Mutating a minibinder against a 4Fe-4S ferredoxin-type domain-containing protein

The starting design was a 92-residue minibinder that sat with its fourth strand paired along a strand of the target, a 4Fe-4S ferredoxin-type domain-containing protein. All structures and binding outcomes here were computed, not measured.

Target: MSETNKKTKVFFPVIAKEECKGCERCVTACPKSVLRMESGLNAMGHPHAVYIGEACTGCGACFYSCPEPGAITIIEESDDDEKKERK

Starting design: GPHILKANDNLEALIMYDKDKDVLELMASMRKGSKRRTYGTNYRPTEAGAQKIRNIITISALEMGLSKEDIDRFIKGKVQPRLLKLLDEILN

Backbone model:
Amino acid sequence: MSETNKKTKVFFPVIAKEECKGCERCVTACPKSVLRMESGLNAMGHPHAVYIGEACTGCGACFYSCPEPGAITIIEESDDDEKKERK
Amino acid sequence: GPHILKANDNLEALIMYDKDKDVLELMASMRKGSKRRTYGTNYRPTEAGAQKIRNIITISALEMGLSKEDIDRFIKGKVQPRLLKLLDEILN
């Protein structure tokens, strides 16, 4: 088992609950099927999409398919110890 | 490229206008210790959209544990002037 794969990048979409209007385009567009519609409603009375927590590749299909600017943010995260690697 | 706004090694933002989609595009990058996050999103090219850009940068950087003083200085000194320039160019 390799212990050296510590710099794995993780991607995930975040849906701004109050900006989503429940059109479901992002759920349909996701090639990894990692989004679903939440059963509750937001403050505007709309269902909203939510990330189910696995396998996002950062492709952006959900983001590009969403008609509501600001509703979807794509996050890339890493823990790469850049500061420690200098030492 | 040439429009990367930098507060320090731990906080940067790129803000551009996309004519084809008629949106402000944001890419923000934040570091604390060994952790790094990059945020990619867009907003309508309006004052309300600009406020949301300032908000997401501020809230996200605070969640990363960056200094409120550094964040406020970055928003006031670099992010807000860039947003005002873009909105002015869009309207004129």

Binder R36, T38, G40 and N42 made backbone hydrogen bonds with target S78, E76, I74 and G70, respectively. At one end, binder S34 met an acidic target loop, and at the other, binder V23 and R44 rested against target P69. Each round mutated the running best, initially this design.

Round 1 combined S34N and R44K, and predicted affinity decreased. Binder N34 kept the backbone bond to target D80 and the contact with D81, but lost serine's hydrogen bond to D79. Binder K44 still touched target P69. The missing bond was a plausible cause, though neither mutation was tested alone.

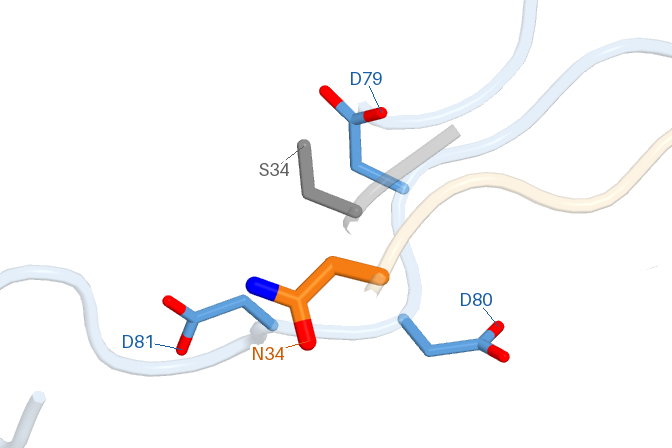
S34N beside target D79, D80 and D81, with the old side chain gray, the new one orange and target residues blue. These views use one predicted model apiece and draw its polar contacts as dashes; the description keeps to bonds found in a majority of the models.

In round 2, K21Y with T41L was far inferior by the score, and no reliable pose emerged. Binder K21 had only grazed target Y64, whereas binder T41 had hydrogen-bonded to target T73 and the I72 backbone. Leucine lacks the hydroxyl for such bonds, which made it the likelier culprit.

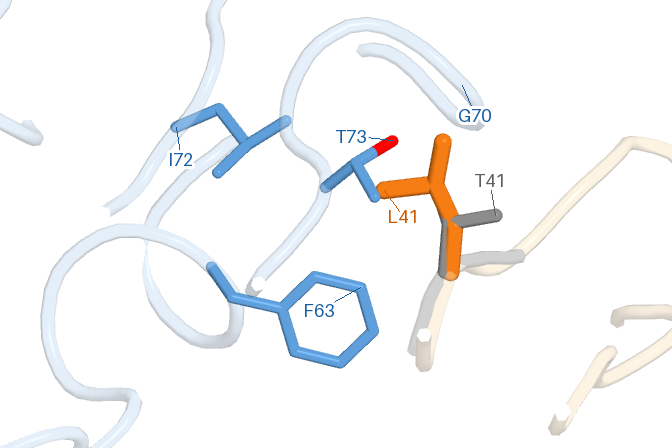
T41L laid onto the earlier pose, near target F63, G70, I72 and T73.

With R37E and T38S in round 3, the modelled interaction got much weaker and the binder's placement became uncertain. Binder R37 had formed a salt bridge with target E77, which glutamate would be expected to repel. Binder T38 had bonded to target E76 through its backbone, something serine could in principle still do.

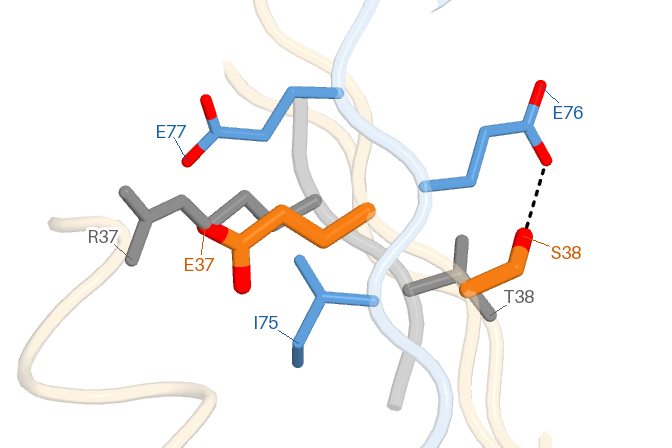
R37E and T38S with target I75, E76 and E77.

Round 4 paired R37I with T41L, and predicted affinity decreased sharply, leaving no dependable model of the complex. These hydrophobic side chains could reproduce neither the salt bridge to target E77 nor the hydroxyl's bonds around target I72 and T73, so either could have contributed.

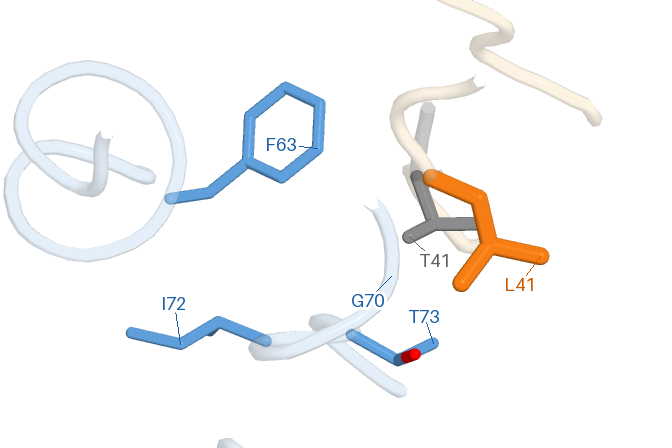
T41L among target F63, G70, I72 and T73.

N42P, in round 5, was far inferior by the score. Binder N42 had leaned on target F63 and bonded to target G70 through both backbone and side chain. Proline has no backbone NH or side-chain amide, which probably explained why the variant could not be placed with confidence.

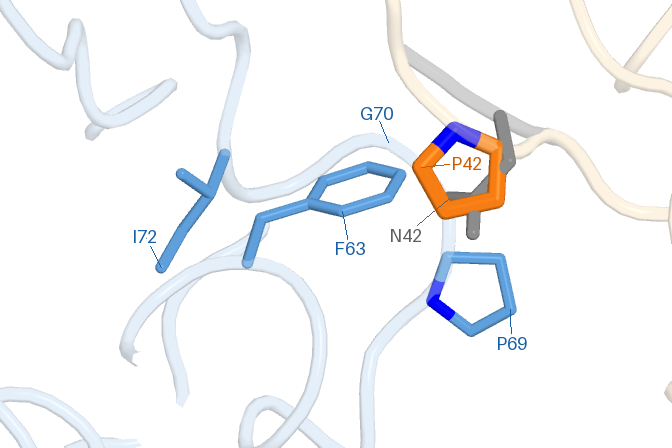
N42P overlaid on the earlier pose, with target F63, P69, G70 and I72.

Round 6 tried Y39P, and the modelled interaction became much weaker, with no clear docking position. Binder Y39 had lain against target T73 and I75. Besides removing that ring, a proline in mid-strand probably distorted the backbone pairing on either side.

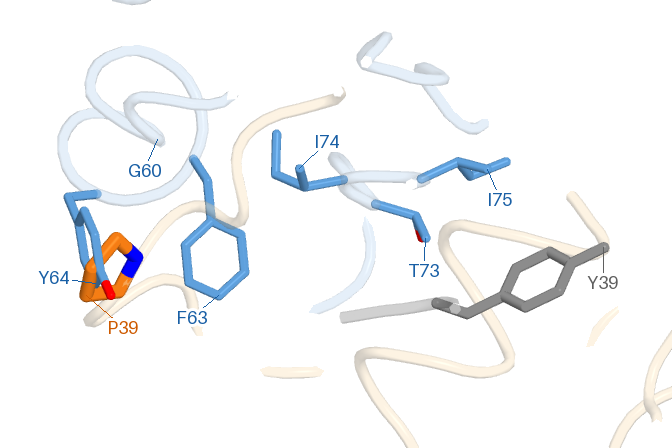
Y39P laid onto the earlier pose, with target residues including T73, I74 and I75.

Y43W and R44G came together in round 7, and predicted affinity decreased steeply. Binder Y43 had contacted target G70, and binder R44 target P69, but the variant had no trustworthy pose. Tryptophan may have crowded this target loop, or glycine may have removed useful packing and loosened the binder.

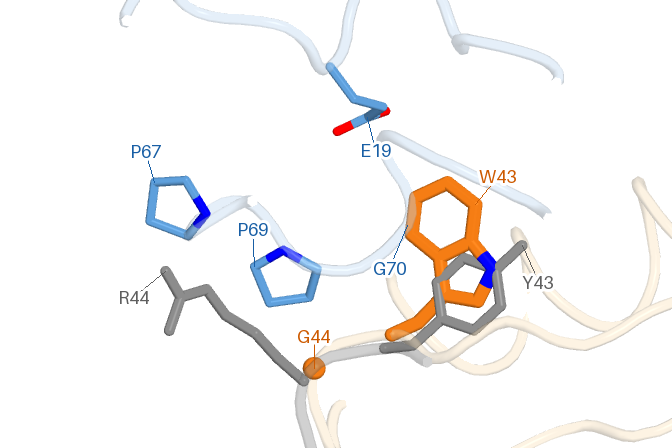
Y43W and R44G near target E19, P67, P69 and G70.

Round 8, S34K plus R37H, was far inferior by the score and gave no settled binding mode. Lysine is a long substitute for the serine that had bonded to target D79. Histidine, shorter than arginine and mostly neutral, seemed a poor partner for target E77.

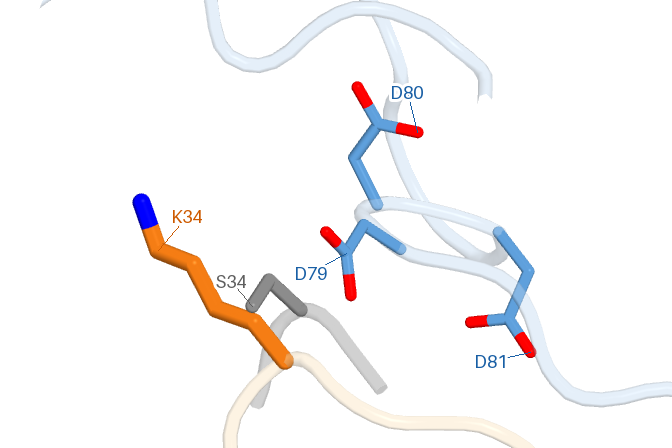
S34K beside target D79, D80 and D81.

S34Y and R44V made the modelled interaction much weaker in round 9. A bulky ring replaced the serine at target D79 to D81, and a short, branched residue replaced the arginine on target P69. Without a credible pose, crowding and lost packing both remained guesses.

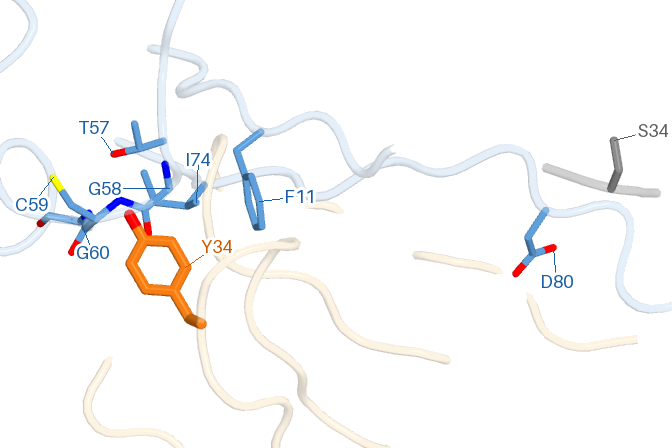
S34Y overlaid on the earlier pose, with target residues including F11, I74 and D80.

Round 10 made R44M alone, and predicted affinity decreased. Methionine still touched target P69, while binder S34 lost its contact with target D81. Arginine may have suited this acidic target in ways beyond packing, but the local contacts did not explain the drop.

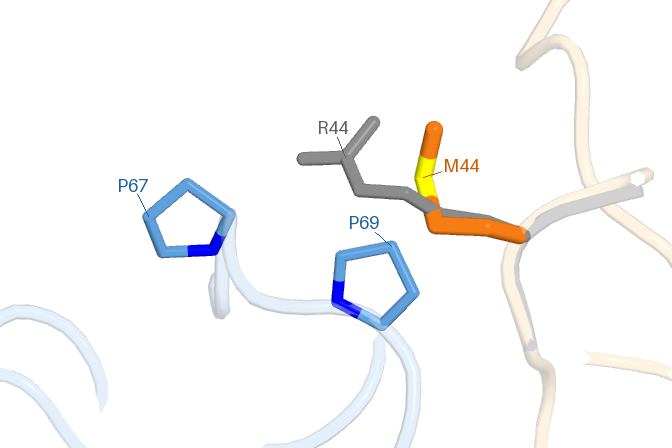
R44M next to target P67 and P69.

In round 11, S34T with N42V proved far inferior by the score, and the pose was unresolved. Threonine retained a hydroxyl that might serve target D79, but valine could not replace asparagine's side-chain bond to the target G70 backbone. That suggested a need for the amide without isolating it.

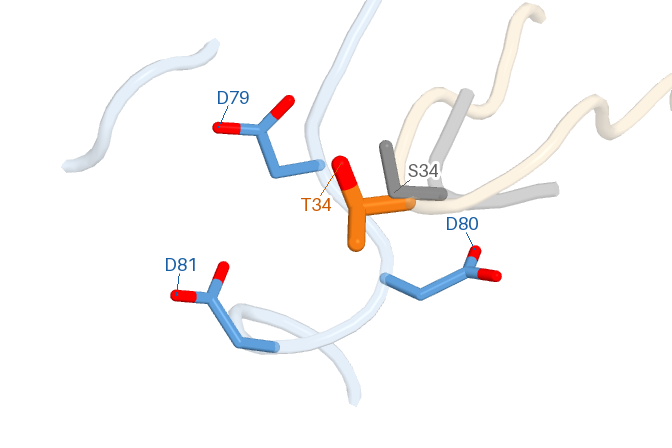
S34T with target D79, D80 and D81.

After K52T in round 12, predicted affinity decreased greatly. Binder K52, on the first helix, had formed a salt bridge with target E19, away from the paired strands. With short, neutral threonine there was no convincing pose, suggesting that the bridge was an important anchor.

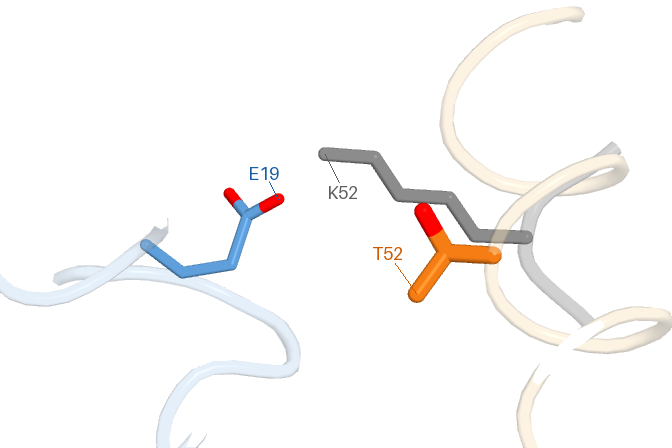
K52T and target E19.

Round 13 tested R37H by itself, and the modelled interaction got much weaker. The binder again could not be reliably placed, probably for want of the salt bridge to target E77. This mutation was thus enough to cause a loss like that of round 8, although that did not clear S34K.

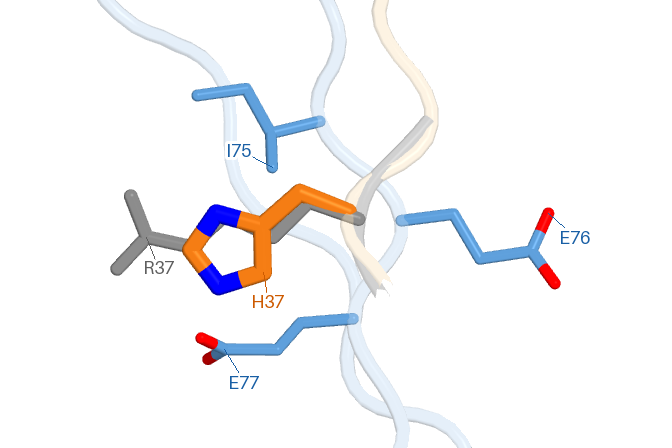
R37H laid onto the earlier pose, beside target I75, E76 and E77.

K52Q, in round 14, was far inferior by the score. Glutamine only brushed target E19, and binder S34 lost contact with target D81. Since a longer polar residue failed as threonine had, the positive charge appeared to be what mattered.

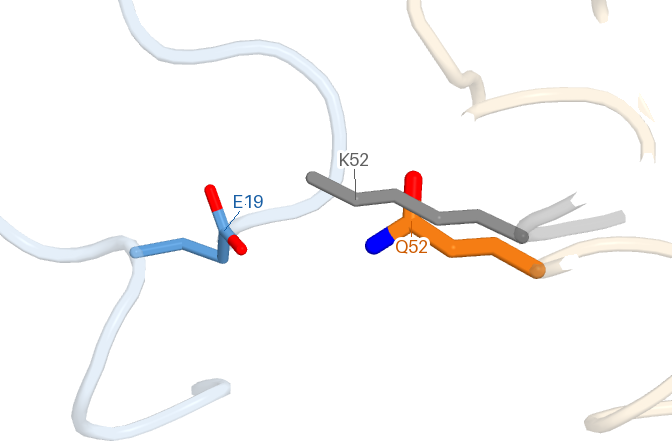
K52Q and target E19.

Round 15 brought R31Y and Y39L, and predicted affinity increased, so both were carried into a new running best. Binder position 31, on the third strand, had no consistent target contact before or after. Binder L39 kept tyrosine's contact with target T73 but not I75. Elsewhere, binder R36 gained a salt bridge to target E76 and binder I56 reached target T73, while binder S34 let go of target D81. The smaller leucine may have let the surfaces settle differently, but neither mutation could be credited separately.

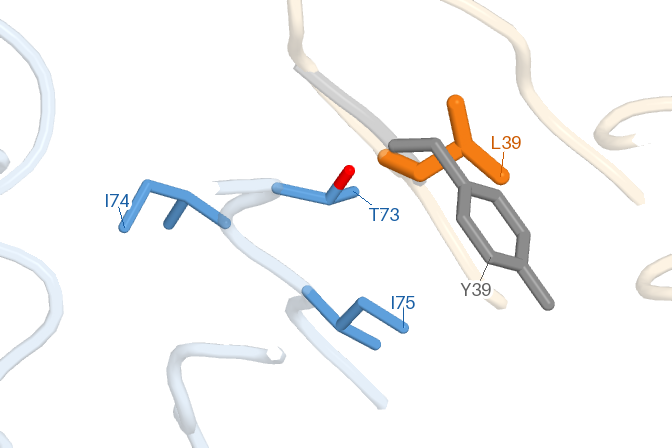
Y39L alongside target T73, I74 and I75.

On that background, R36M in round 16 left predicted affinity essentially unchanged and was not kept. Methionine traded the salt bridge with target E76 for packing against it, and the backbone bond to target S78 persisted. Charge seemed to matter much less here than at neighboring binder position 37.

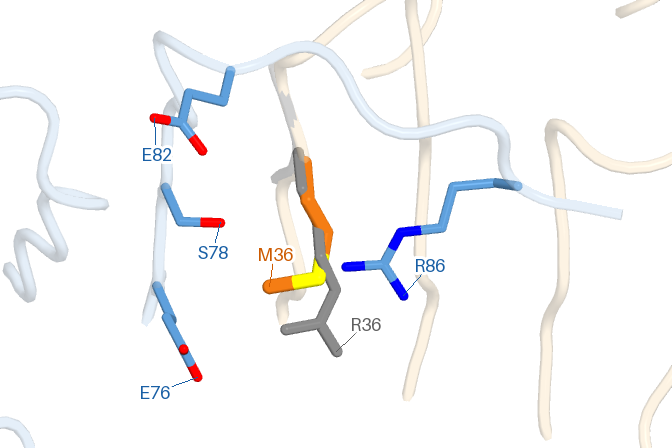
R36M with target E76, S78, E82 and R86.

Round 17 introduced G40L, and the modelled interaction got stronger, making this the running best. Binder L40 preserved glycine's backbone bond to target I74 and added packing against target F63 and Y64. Binder K21 also gained a hydrogen bond to the target Y64 backbone. Binder R44 lost both a salt bridge to target E68 and a like-charge approach to target K21, and binder I56 left target T73. Covering the aromatic patch with a hydrophobic side chain was the likeliest source of the gain.

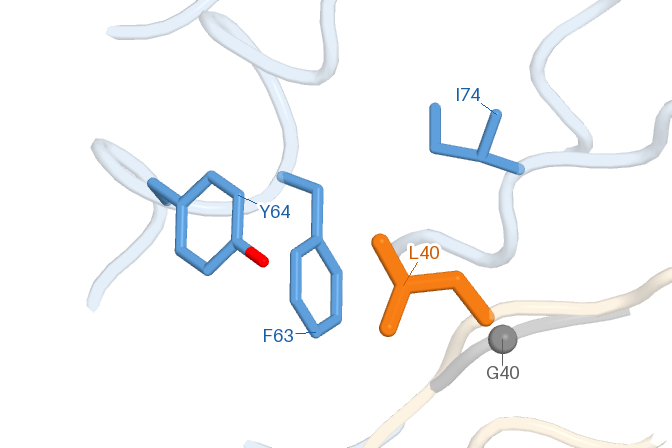
G40L with target F63, Y64 and I74.

The best design overall carried R31Y, Y39L and G40L. It was far superior to the start by the score, and its interface was predicted with confidence.

Final design: GPHILKANDNLEALIMYDKDKDVLELMASMYKGSKRRTLLTNYRPTEAGAQKIRNIITISALEMGLSKEDIDRFIKGKVQPRLLKLLDEILN

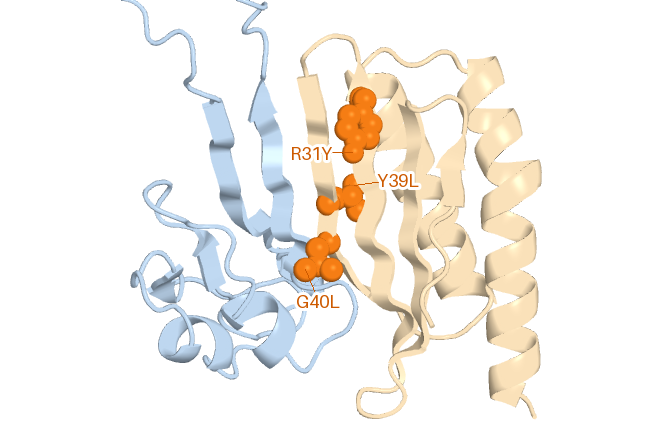
The whole final complex, with the target pale blue, the binder pale orange and side chains that differ from the start as orange spheres.

For this target, the predictions favored a binder strand paired along target G70 to S78, with a hydrophobic side chain such as leucine at binder position 40 to cover target F63 and Y64. They favored long, positive side chains at binder 37 and 52, facing target E77 and E19. The best variants also kept the small hydrogen-bonding binder residues S34, T41 and N42, plus Y43 and R44 against target G70 and P69, though much of that evidence came from paired mutations. Binder position 36 tolerated methionine, and L39 was favored in combination with Y31. The things to avoid were proline in the pairing strand, loss of the positive charge at binder 37 or 52, and probably hydrophobic replacements at binder 41, 42 or 44.